# Interface mutations in a minibinder against a Lactobacillales helix-turn-helix protein

The target, a helix-turn-helix protein from Lactobacillales, presents a site where methionines and aromatic rings lie among charged side chains and exposed loop backbone. A binder has to cover the nonpolar surface while giving the polar groups partners to replace the water they lose.

Target sequence: MPIDQMMTLKSLRVRIGMTQQAVANEIGVDRQTIGRWEKDSSSMPVKFMYSFSKLYKYPMDRIFFGDSIALSDKIK

Starting minibinder, 92 residues: MSAREELERIERIIDEFAEKNGHLKPHILEFKKIFTPFILKEIEKDPNLTAEEVKIDFRAMLIRFVQEKFFHNKMYEYVKELAEELVRLVRQ

The predicted pose of the binder on its target:
Amino acid sequence: MPIDQMMTLKSLRVRIGMTQQAVANEIGVDRQTIGRWEKDSSSMPVKFMYSFSKLYKYPMDRIFFGDSIALSDKIK
Amino acid sequence: MSAREELERIERIIDEFAEKNGHLKPHILEFKKIFTPFILKEIEKDPNLTAEEVKIDFRAMLIRFVQEKFFHNKMYEYVKELAEELVRLVRQ
């Protein structure tokens, strides 16, 4: 599995087999917030970028923190 | 070094970087206009904010800025490499 690939928050969660609720518990927010951020994290406070990088054990600069719907439309 | 002194140091580095990279100067200065007010507000909220935390916020905010502005642009990998260079200058 290429660790250097850009991945979304949802893709990383699914890859490691966690539910949105489990991630919410670990991050310290509501499950609904995880759902919103998985669709669009552009308004997410930046401190959570580190939280997801640590939780998912994935380099922060390779996690996409934007509009994931727009990302999937542009993936080559 | 205090958080405010670190912010001022980073602002000087950003300005110099913008002059060296004139083809992206408007974007580099746009980032500065987002970063500076954010850190000033963080300093007001947290009197114990450290210079290291300012550098950490710098990196995170720059990563997201570059993604938001350039992820769908063919220049994304080039801009990402340039942003990584700026992060290295800030962390020196």

All structures and binding outcomes here come from computation, not from experiment. Each mutant is compared with its parent, the best design up to that point.

## R59N and Q67I

On binder helix 3, Arg59 rests against target Met60, while Gln67 hydrogen-bonds to the backbone of target Ile63 and Phe65 and contacts Phe64. With R59N and Q67I, predicted affinity decreases sharply, and no reliable complex emerges. Isoleucine cannot make glutamine's side-chain hydrogen bonds, a plausible cause, although Asn59 may contribute.

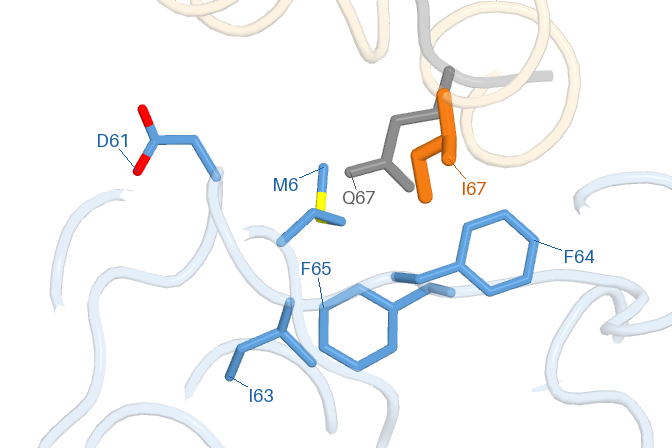
Q67I near target Ile63, Phe64 and Phe65, with the old side chain gray, the new one orange and target residues blue. Throughout, dashed lines are the polar contacts of just the one model drawn; the description keeps to bonds found in a majority of the models.

## K80M and E84R

K80M and E84R change two helix 4 residues that face like charges: Lys80 near target Arg62, and Glu84 near target Asp61. The mutant ranks better and becomes the parent. Arg84 forms a salt bridge with Asp61, which Met80 only grazes, though binder Ala60 loses contact with target Met60. Exchanging two repulsions for an attraction probably explains the gain.

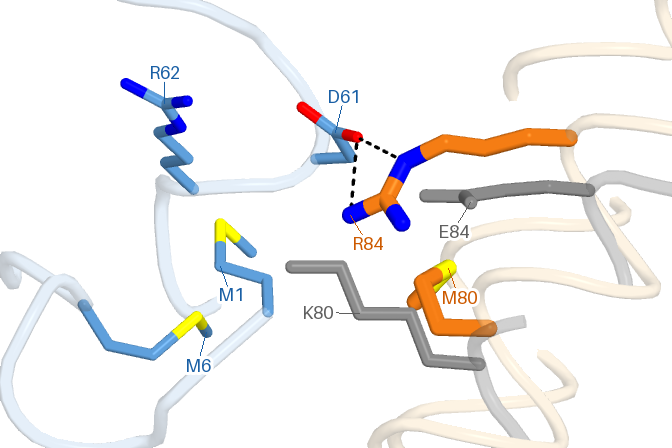
E84R and K80M beside target Asp61 and Arg62.

## A60Y and I63L

A60Y enlarges a helix 3 residue touching target Met49, and I63L reshapes one touching target Met49, Met60 and Asp61. Predicted binding is greatly reduced, and the binder cannot be placed with confidence. Tyrosine may be too large for the alanine's space, or leucine's branching may fit poorly.

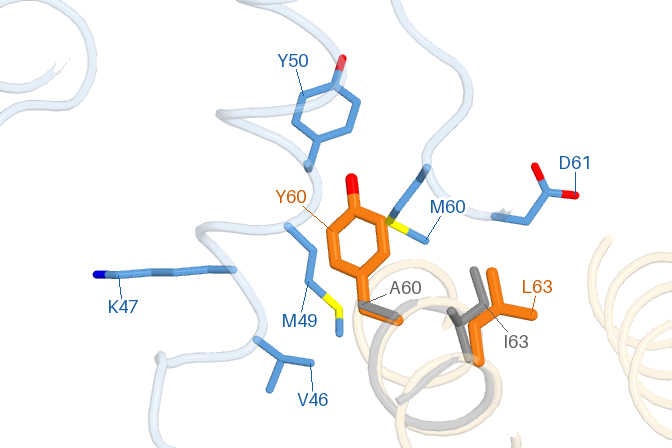
A60Y and I63L with target Met49, Tyr50, Met60 and Asp61.

## F71Y and E77Y

Binder loop residue Phe71 lies against target Phe64, Leu71 and Lys74, and Glu77 on helix 4 meets target Pro2. Changing both to tyrosine is computed to be highly unfavorable. The binding mode is uncertain, but burying a hydroxyl among the largely nonpolar neighbors of position 71 could be costly.

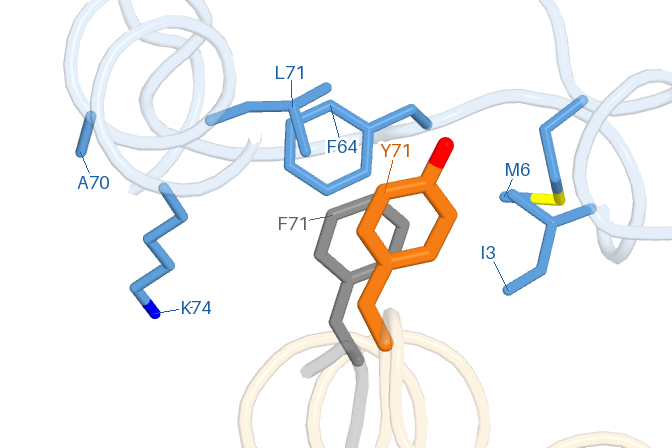
F71Y among target Phe64, Leu71 and Lys74.

## H27D and H72F

H27D alters a helix 2 residue with no consistent target contact, and H72F a loop residue that brushes target Ala70 and Lys74. This mutant ranks worse. Phe72 settles against target Leu71 and Lys74, while Asp27 still lacks a steady partner. These contacts do not explain the loss.

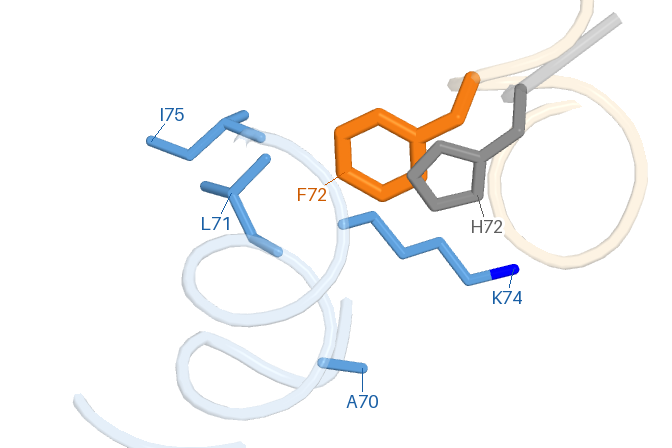
H72F near target Ala70, Leu71 and Lys74.

## Y76F

Y76F removes the hydroxyl from a helix 4 tyrosine that only skims target Ile3, Met6 and Asp61. Predicted affinity increases greatly, and the mutation is carried forward. Phe76 now packs against Met6, and binder Glu77 leaves target Pro2 for a salt bridge with Arg62. Without a hydroxyl that needs water or a partner, the ring probably sits more easily against the nonpolar methionine.

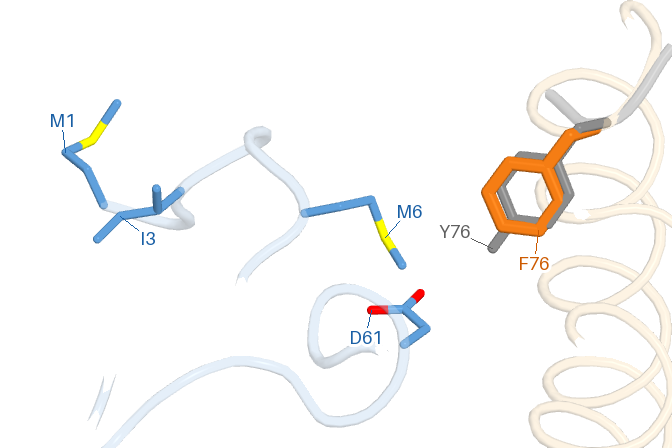
Y76F with target Ile3, Met6 and Asp61.

## Q67Y and F71Y

Q67Y replaces the glutamine bonded to the target backbone. F71Y alters a residue that now contacts target Met6, Phe64, Leu71, Lys74 and Ile75, with a backbone hydrogen bond to Lys74. The pair is expected to reduce affinity severely and yields no dependable pose. Both mutants containing Tyr71 thus fare badly, but neither isolates it, and losing the Gln67 amide could suffice here.

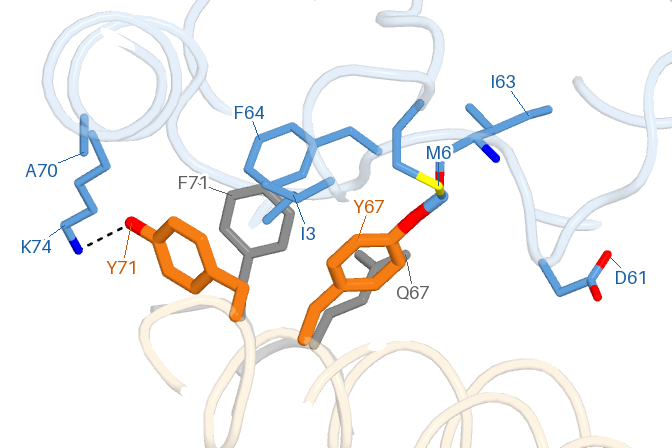
F71Y and Q67Y near target Met6, Ile63, Phe64 and Lys74.

## R64Y and R84K

Arg64 on binder helix 3 hydrogen-bonds to the backbone of target Met44 and leans on Met49, while Arg84 pairs with target Asp61 near Arg62. With R64Y and R84K, the design ranks far worse, and its placement is unresolved. Since lysine keeps the positive charge, losing the reach and hydrogen bonding of Arg64 seems the likelier cause.

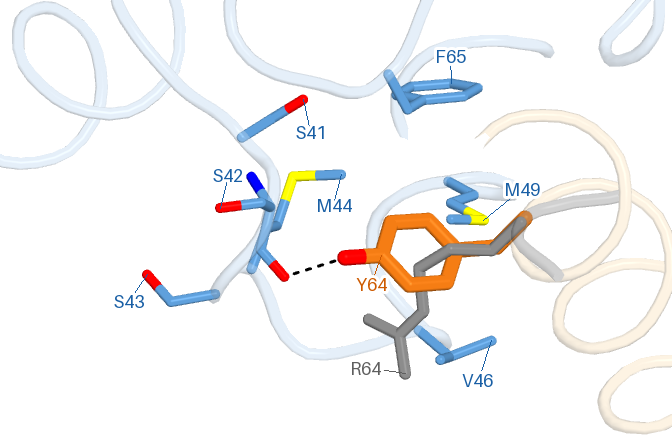
R64Y beside target Met44, Val46 and Met49.

## R59M and M61S

R59M and M61S change helix 3 residues that contact target Met60 and Val46, respectively. Predicted binding is essentially unchanged, so the parent stays. Met59 keeps the Met60 contact, but Ser61 scarcely reaches Val46. Binder Phe38, Ile56 and Ala60 gain packing, while Phe71 and Met80 lose some and the Glu77 salt bridge opens. These shifts may cancel out.

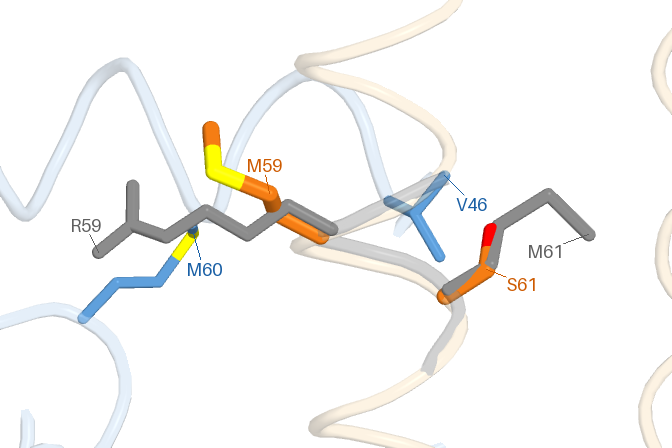
R59M and M61S with target Val46 and Met60.

## I63W

Binder Ile63 sits against target Met49, Met60 and Asp61. I63W alone causes a steep decrease in predicted affinity and leaves no credible bound arrangement. The indole is probably too bulky for a space that suits a compact aliphatic side chain.

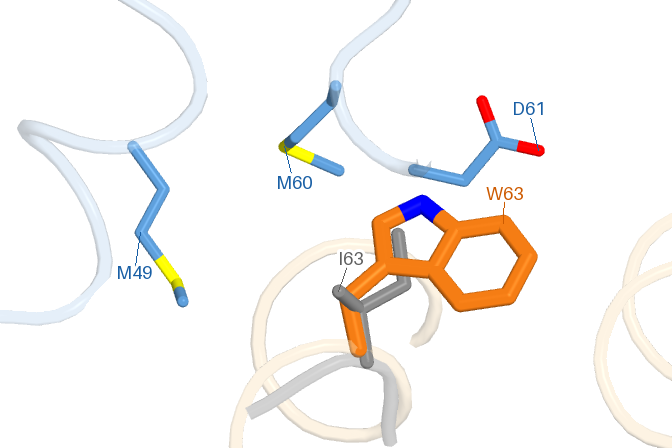
I63W among target Met49, Met60 and Asp61.

## R84E

R84E restores the starting glutamate in place of the arginine paired with target Asp61. The reversal is computed to be strongly unfavorable. Glu84 again faces a like charge, and new contacts from binder Ile56 and His72 do not compensate. This single mutation supports charge pairing with Asp61 as an important part of the interface.

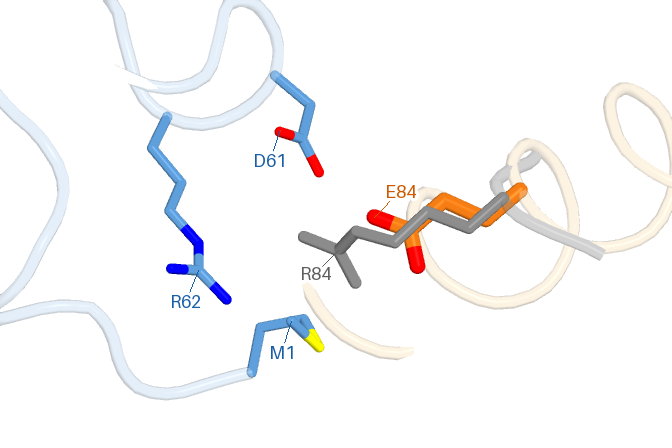
R84E near target Asp61 and Arg62.

## R64L and R84F

R64L and R84F replace the arginines that engage the target's Met44 backbone and Asp61 carboxylate. Predicted binding is much reduced, with no trustworthy model of the complex. Neither nonpolar side chain can supply those polar interactions, so either loss may be responsible.

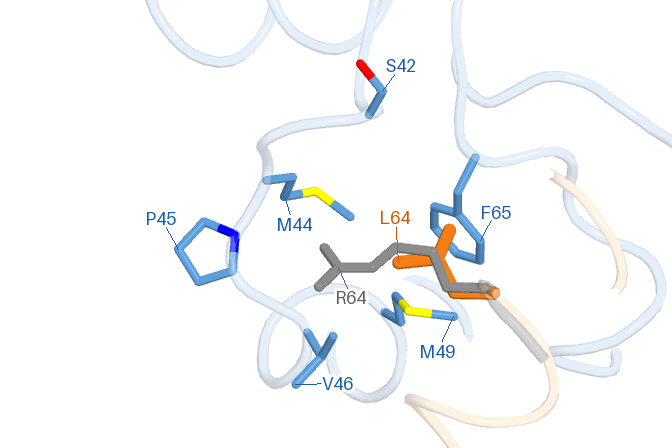
R64L, overlaid on the parent's pose, with target Met44, Val46 and Met49.

## Q67M and H72Y

Q67M removes the amide bonded to target Ile63 and Phe65, and H72Y replaces a histidine that touches target Leu71 in this parent. The mutant ranks far worse. Met67 contacts target Met6, Ile63, Phe64 and Phe65 without hydrogen bonds, and Tyr72 meets Ala70 and Lys74. Binder Phe76 also loses its Met6 contact. Added packing apparently cannot make up for leaving backbone groups unpaired.

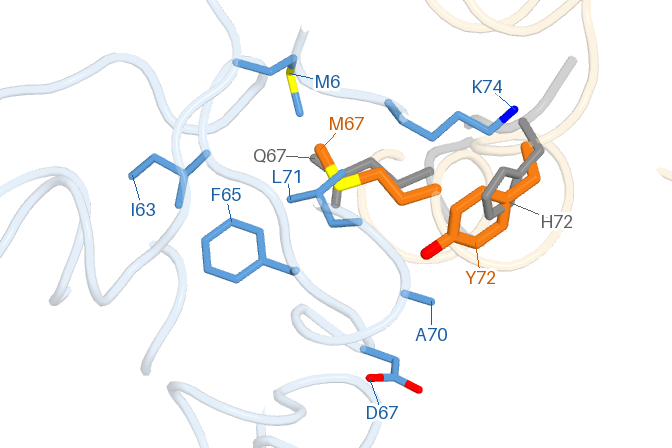
Q67M and H72Y near target Ile63, Phe65, Ala70 and Lys74.

## R59E and M61L

R59E and M61L change the helix 3 residues lying on target Met60 and Val46. Together they are expected to enhance affinity, and both pass into the parent. The new side chains keep those partners, while binder Phe38 gains contact with target Val46 and Ile56 with target Tyr50. Leucine may seat the helix better, but neither mutation is isolated. The same contacts appear with R59M and M61S, so they do not fully explain the gain.

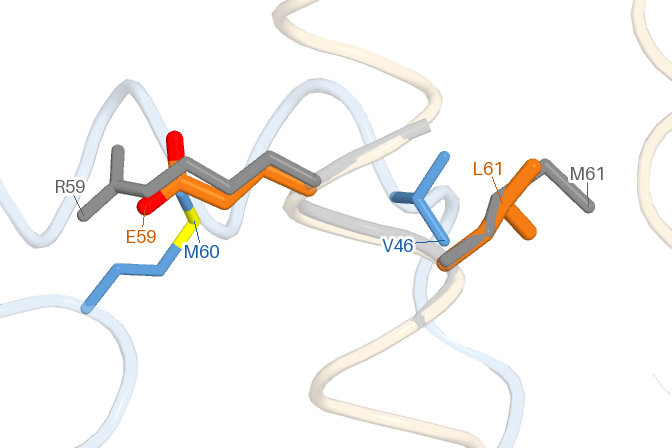
R59E and M61L with target Val46 and Met60.

## Q67V and H72M

Binder Gln67 still bonds to the target backbone, and His72 lightly touches target Ala70 and Lys74. Predicted affinity decreases markedly with Q67V and H72M. Val67 retains only the contact with target Phe64, Met72 grazes Lys74, and the Glu77 salt bridge disappears. The missing amide is again the likeliest cause, although position 67 is never changed alone.

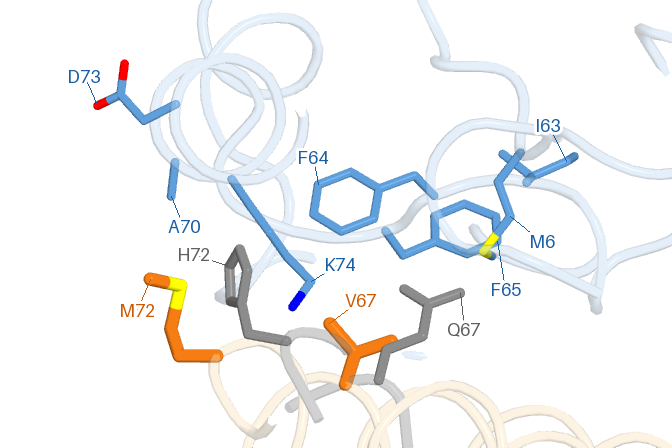
Q67V and H72M near target Ile63, Phe64, Phe65 and Lys74.

## H72S

H72S shortens the loop residue bordering target Ala70 and Lys74. The mutant ranks worse. Ser72 hydrogen-bonds to Lys74, but binder Phe71 loses its backbone bond to that residue, Glu77 its salt bridge, and Met80 its contact with target Asp61. The new bond seems to cost more elsewhere than it provides.

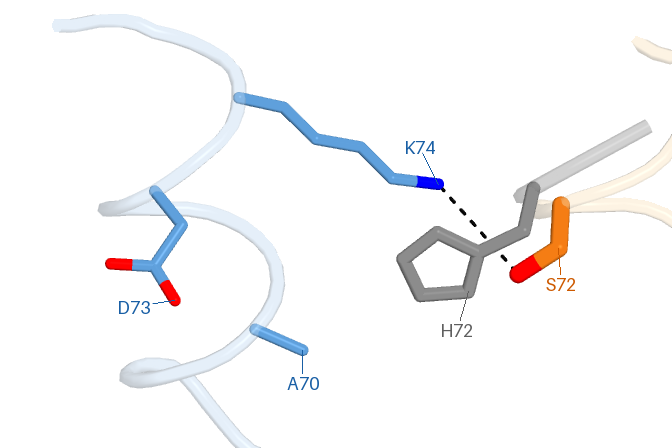
H72S beside target Ala70, Asp73 and Lys74.

## The final design

The best design carries R59E, M61L, Y76F, K80M and E84R. It ranks far better than the start, and its interface is predicted with confidence.

Final sequence: MSAREELERIERIIDEFAEKNGHLKPHILEFKKIFTPFILKEIEKDPNLTAEEVKIDFEALLIRFVQEKFFHNKMFEYVMELARELVRLVRQ

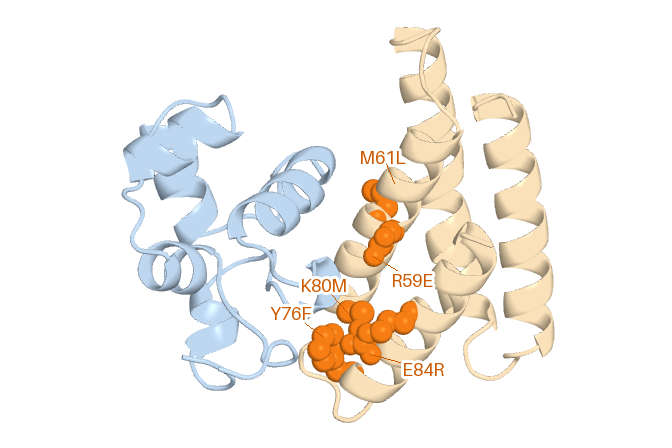
The final complex, with the target pale blue, the binder pale orange and side chains that differ from the start as orange spheres.

## What this target wants from a binder

On helix 3, the predictions favor polar side chains that reach the target's loop backbone: Arg64 for Met44, and Gln67 for Ile63 and Phe65. Beside them, compact Ala60 and Ile63 cover target Met49, and Leu61 joins Phe38 of helix 2 on target Val46. Position 59 contacts target Met60 whether positive, neutral or negative.

Beyond helix 3, they favor Phe71 and Phe76 on the nonpolar patch around target Met6. Charges on helix 4 should complement the target's, with Arg84 facing Asp61, Glu77 facing Arg62 and neutral Met80 between them.

The clearest predicted liabilities are tryptophan at binder position 63, tyrosine at 76, glutamate at 84 and, less severely, serine at 72. Paired mutations also argue against enlarging Ala60, adding a hydroxyl to Phe71, or trading the hydrogen bonds of Arg64 and Gln67 for hydrophobic contact.